Scientist: The target is a sulfurtransferase: MSKSITIEGREIPLDKEGYLRNLDDWSPAVAEYMATSEDIDLTEAHWEVLRLLQDFYRQFELSPAMRPLVKYVGQQLGADKGRSIYLMQLFPPSPARVASKIAGLPKPTNCL

The starting minibinder is: QEAIEFVAVVRENGKVVLYVLRNGKWELVHASPRSIRHIQVSPKGRYLIFEVEEGDRRTLYFFDATDRKKPRVIQ

Every structure and outcome here comes from computation, not from an assay.

Could V41L with I49T boost binding to the target?

Colleague: No, the pair likely reduces binding, so the starting design remains the parent. Binder V41, on strand 4, rests against target C111, whereas L41 only grazes target L62. On strand 5, binder I49 lies against target F56, L62 and P68; T49 keeps L62 and reaches F60 but leaves the other two. Binder L60 also picks up target K71. A hydroxyl may suit that greasy patch poorly, though either swap could be responsible.

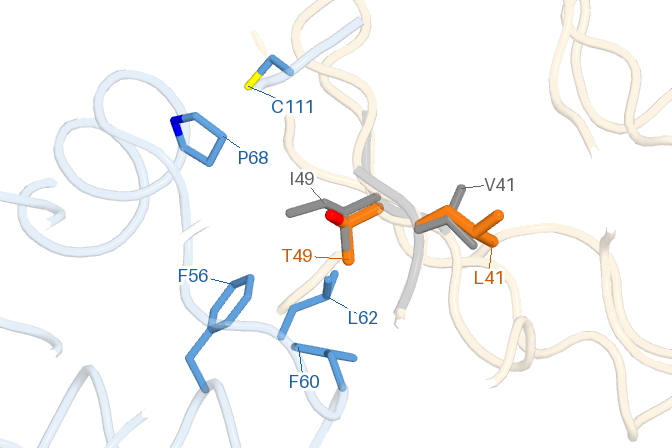
Binder I49T and V41L near target F56, F60, L62, P68 and C111, with old side chains gray, new ones orange and target residues blue. Only one of the repeated predictions is pictured each time, with dashes for its possible hydrogen bonds; the text goes by what most predictions agree on, which may be fewer bonds.

Scientist: How does binding change with Q40K, T59K, L60I and I74V?

Colleague: It falls steeply in the prediction, and the variant cannot be placed reliably. In the parent, Q40 nestles among target L62, P64 and A65 and hydrogen-bonds to the backbone of S63, A65 and T109. Lysine cannot both donate and accept hydrogen bonds as that amide does, which makes it a suspect. But binder I74 also covers target F56, F60 and Y72, binder L60 meets target P68, and binder T59 skims target K71, so the blame may be shared.

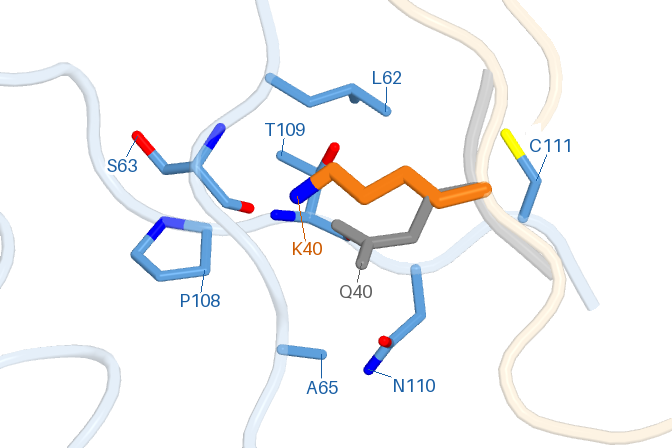
Binder Q40K, laid onto the parent's pose, beside target L62, S63, A65 and T109.

Scientist: Would the K44D, Y47W variant be preferred over the parent?

Colleague: No, the parent is predicted to bind far better. Binder K44, in a loop, brushes target E61, and aspartate there sets one negative charge beside another. Binder W47 touches target F60 and E61, just as Y47 does. Repulsion is a plausible cause, although the bulkier ring is not cleared.

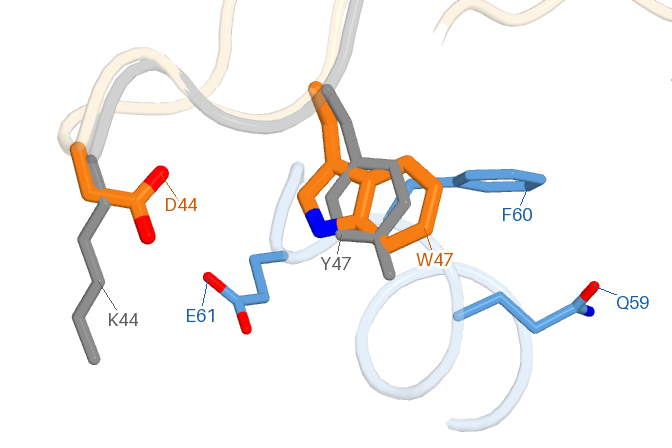
Binder Y47W and K44D with target Q59, F60 and E61.

Scientist: Does the I49L variant lose affinity?

Colleague: Yes, much of its predicted affinity is lost. Binder I49 fits against target F56, L62 and P68, but with leucine no dependable binding arrangement emerges. The two residues match in size and are both hydrophobic, so shape probably matters: isoleucine branches at the beta carbon, next to the backbone, and leucine one carbon farther out.

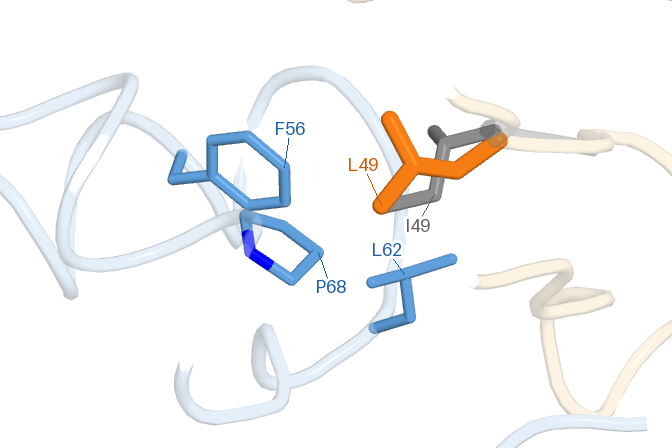
Binder I49L with target F56, L62 and P68.

Scientist: Is the E51L variant a stronger binder than the parent?

Colleague: Yes, it is modelled as stronger and becomes the new parent. Binder E51, on strand 5, hardly reaches target K71 despite their opposite charges. L51 settles against that lysine, and binder L60 now meets it too. Lysine has a long hydrocarbon stem beneath its charged tip, and covering that stem seems more useful here than a loosely placed acid.

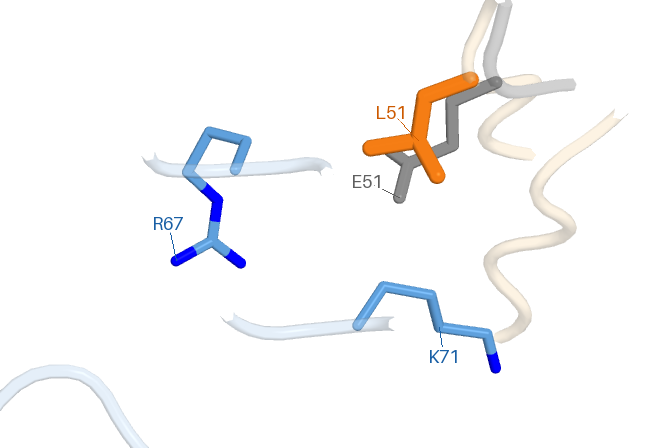
Binder E51L beside target R67 and K71.

Scientist: Which way does affinity move with H38N, P43A, Y47F and F62Y?

Colleague: Upward, by the prediction, and all four carry forward. Binder N38 keeps histidine's contacts with target R67 and P68 and adds a hydrogen bond to R67. That arginine also gains packing from binder L51 and a salt bridge from binder E53, while binder L60 lets go of target K71. The other swaps preserve their contacts: A43 grazes target E61, F47 lies on target F60 and E61, and Y62 stays on target F60. Better engagement of R67 may explain the gain, but no swap is isolated.

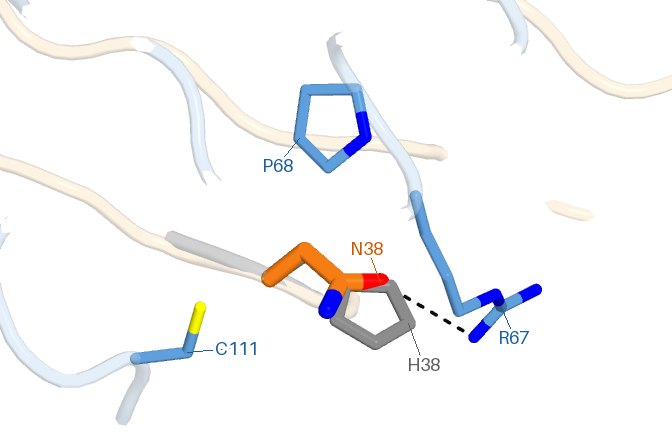
Binder H38N with target R67, P68 and C111.

Scientist: Could R37W, V41T, E53H and L60V together strengthen binding?

Colleague: No, they are expected to weaken it greatly. Binder W37 replaces a like charge near target R67 with packing, T41 reaches target C111, and V60 touches target K71 as well as P68. However, H53 gives up the salt bridge to target R67, binder I39 stops packing against target L112, and binder L51 leaves target K71. Those losses may outweigh the new contacts, but the four effects cannot be separated.

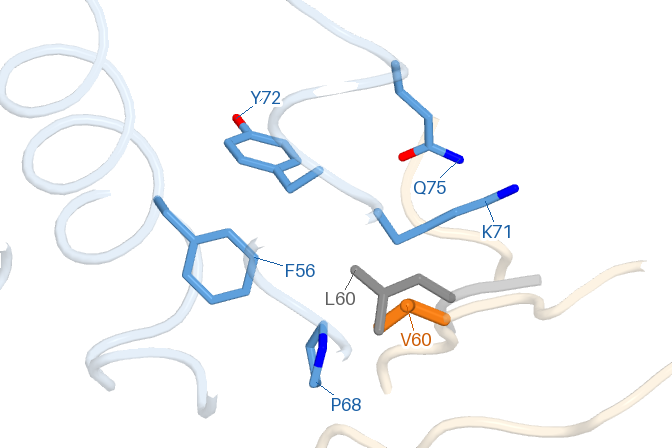
Binder L60V among target F56, P68, K71, Y72 and Q75.

Scientist: For I39V, what is the direction of any change in binding?

Colleague: There is essentially no predicted change, and the parent stays. Binder I39, on strand 4, leans on target L112 and shares a backbone hydrogen bond with it. Valine keeps the packing without that bond, suggesting that a smaller branched side chain is enough here.

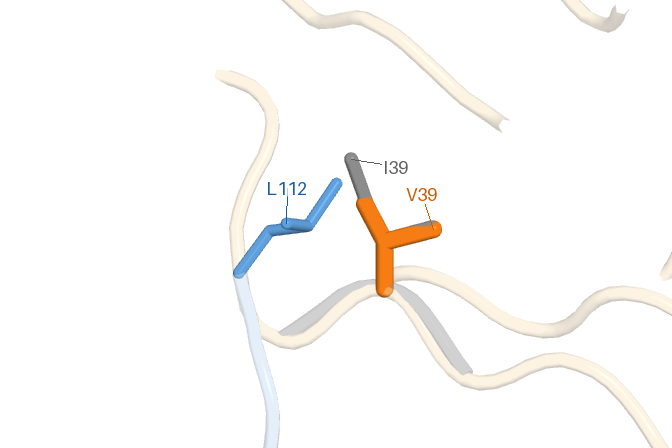
Binder I39V next to target L112.

Scientist: Would S35A be preferred for engaging the target?

Colleague: No, neither version is predicted to bind better, so S35 stays. Neither serine nor alanine at this strand 4 position makes lasting contact with the target, which probably explains why removing the hydroxyl matters so little.

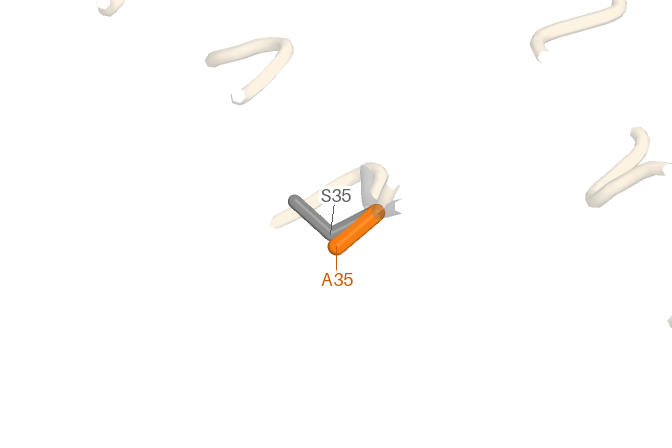
Binder S35A, with no target residue near enough to draw.

Scientist: Does a round of V17A, R37K, N38S and I49V cost affinity?

Colleague: No, computed affinity is preserved, though the swaps are not kept. Binder position 17 is off the interface, and K37 remains a positive charge near target R67. Binder S38 holds target P68 but loses R67, hydrogen bond included. Binder V49 keeps target F56 and L62 and trades P68 for F60, while binder V9 gains target L112. The changes may each be small, or they may cancel.

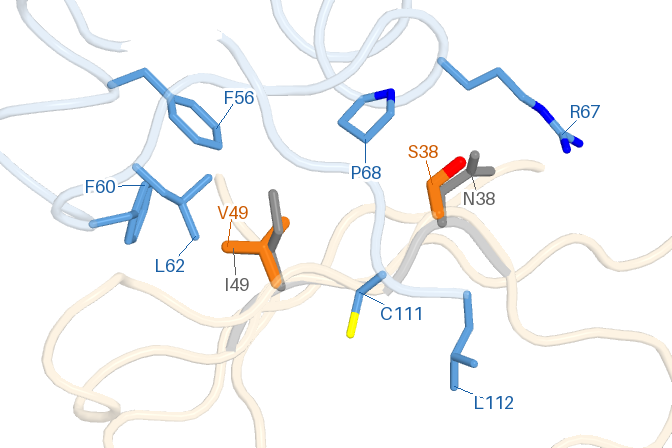
Binder I49V and N38S with target F56, F60, L62, R67 and P68.

Scientist: Is the I49Y, Q75L variant stronger than the parent?

Colleague: No, it is predicted to be far weaker, with no trustworthy placement on the target. Binder Q75 hydrogen-bonds to target Q76 through its backbone, which leucine could in principle still do. Tyrosine at binder position 49 brings a large, polar-tipped ring to target F56, L62 and P68. Given the I49L result, poor fit there seems the likelier cause, though this round cannot prove it.

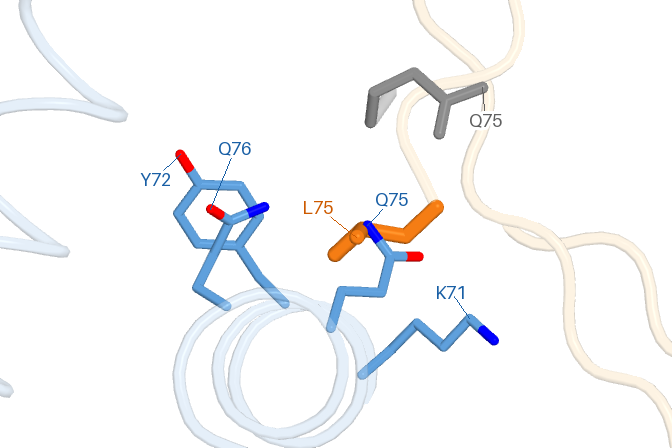
Binder Q75L, laid onto the parent's pose, near target K71, Y72, Q75 and Q76.

Scientist: Where does affinity go with A8K and V52A?

Colleague: Predicted affinity goes up, and this variant becomes the parent. Neither binder position, on strands 1 and 5, touches the target steadily before or after, and binder E53 even loses its salt bridge with target R67. The contacts do not explain this gain.

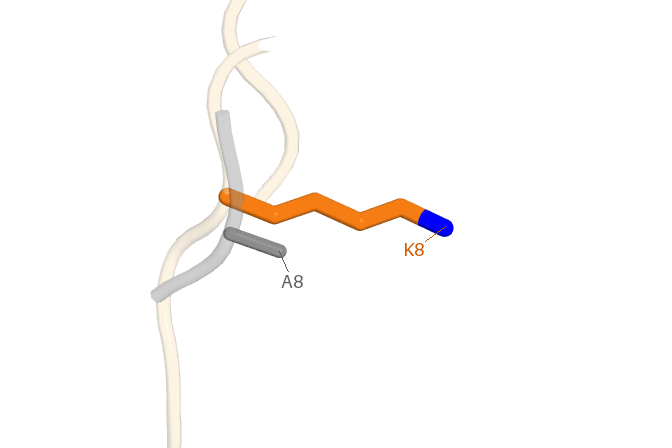
Binder A8K, with no target residue close enough to show.

Scientist: Could I39F with L51Y improve binding?

Colleague: No, binding is expected to drop. Binder F39 loses both the packing and the backbone bond with target L112 and merely skims N110. Binder L51 spans target R67, P68 and K71, whereas Y51 misses P68, although binder L60 regains target K71. Aromatic rings may be too bulky at one or both positions.

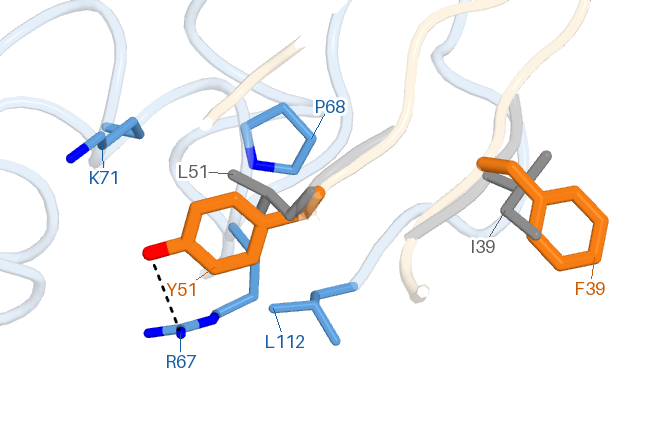
Binder L51Y and I39F with target R67, P68, K71 and L112.

Scientist: Does binding shift in either direction with I49V alone?

Colleague: It stays about level in the prediction, so I49 remains. Valine again holds target F56 and L62 and exchanges P68 for F60, while binder L60 adds target K71 and Y72. Valine shares isoleucine's beta branch, which may be why it is tolerated where leucine is not. Threonine has that branch too, but is polar.

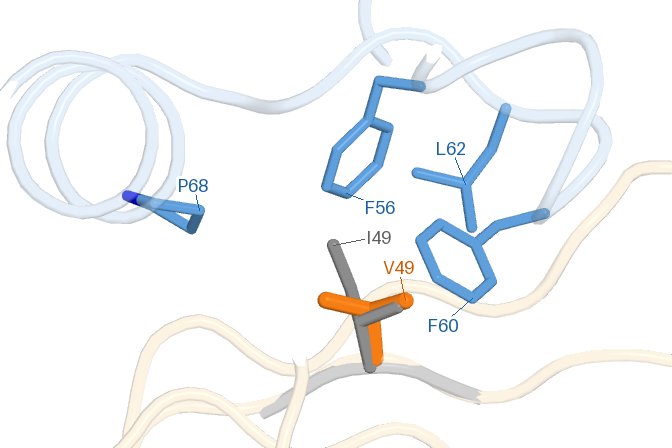
Binder I49V among target F56, F60, L62 and P68.

Scientist: Would R46K with R58Q be favored over the parent?

Colleague: No, they are modelled as about equal, and the parent is retained. Binder loop position 46 only brushes target E61 either way. On strand 6, binder Q58 removes a positive charge near target R67 and keeps the backbone hydrogen bond to target K71, which needs no particular side chain. Binder R37 now sits near R67, perhaps offsetting any relief.

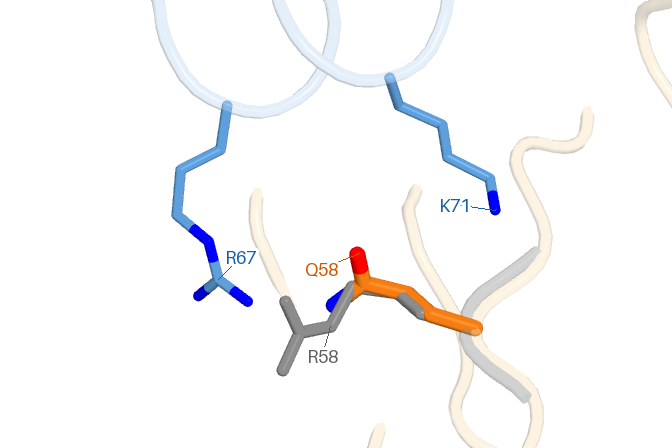
Binder R58Q beside target R67 and K71.

Scientist: Does the S42F, F47R variant lose affinity?

Colleague: Yes, the predicted loss is large. Binder S42, in a loop, contacts target E61 and L62, while F42 meets target F60 and L62. Binder R47 forms a salt bridge with target E61 but abandons F60, and binder I49 loses target F56. The charge pair apparently cannot make up for disturbed hydrophobic packing, whichever swap is chiefly responsible.

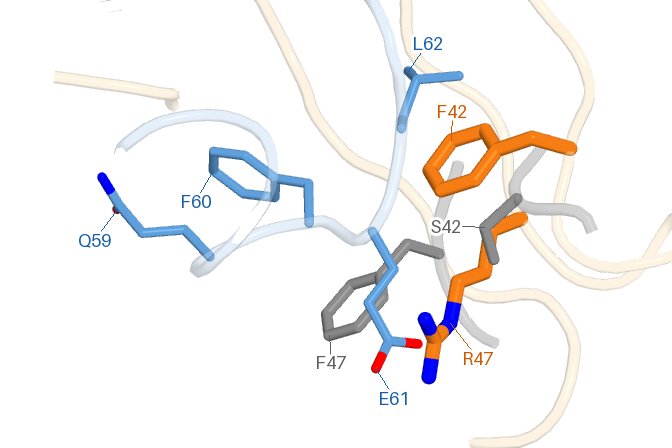
Binder S42F and F47R with target Q59, F60, E61 and L62.

Scientist: Which design comes out best overall?

Colleague: The one carrying A8K, H38N, P43A, Y47F, E51L, V52A and F62Y, which is predicted to bind far better than the start, with a confidently modelled interface: QEAIEFVKVVRENGKVVLYVLRNGKWELVHASPRSIRNIQVSAKGRFLIFLAEEGDRRTLYYFDATDRKKPRVIQ

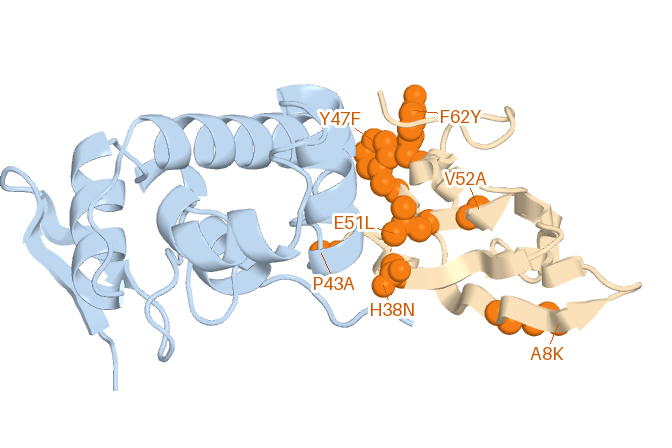
The final complex, with the target pale blue, the binder pale orange and side chains that differ from the start as orange spheres.

Scientist: What does this target want from a binder?

Colleague: The predictions favor hydrophobic cover for target F56, F60, L62 and P68. Binder position 49 does best with nonpolar, beta-branched isoleucine or valine, alongside F47, L60, Y62 and I74. Leucine at binder position 51, against target R67, P68 and K71, is the only gain traced to a single swap. On strand 4, the favored design has N38 by target R67, isoleucine or valine at 39 against target L112, and Q40 hydrogen-bonding to the target's loops.

The clearest thing to avoid is leucine at binder position 49. Less certainly, because they come with other swaps, the predictions disfavor threonine or tyrosine at 49, lysine at 40, an acid at 44 beside target E61, aromatic rings at 39, 42 or 51, and arginine or tryptophan at 47.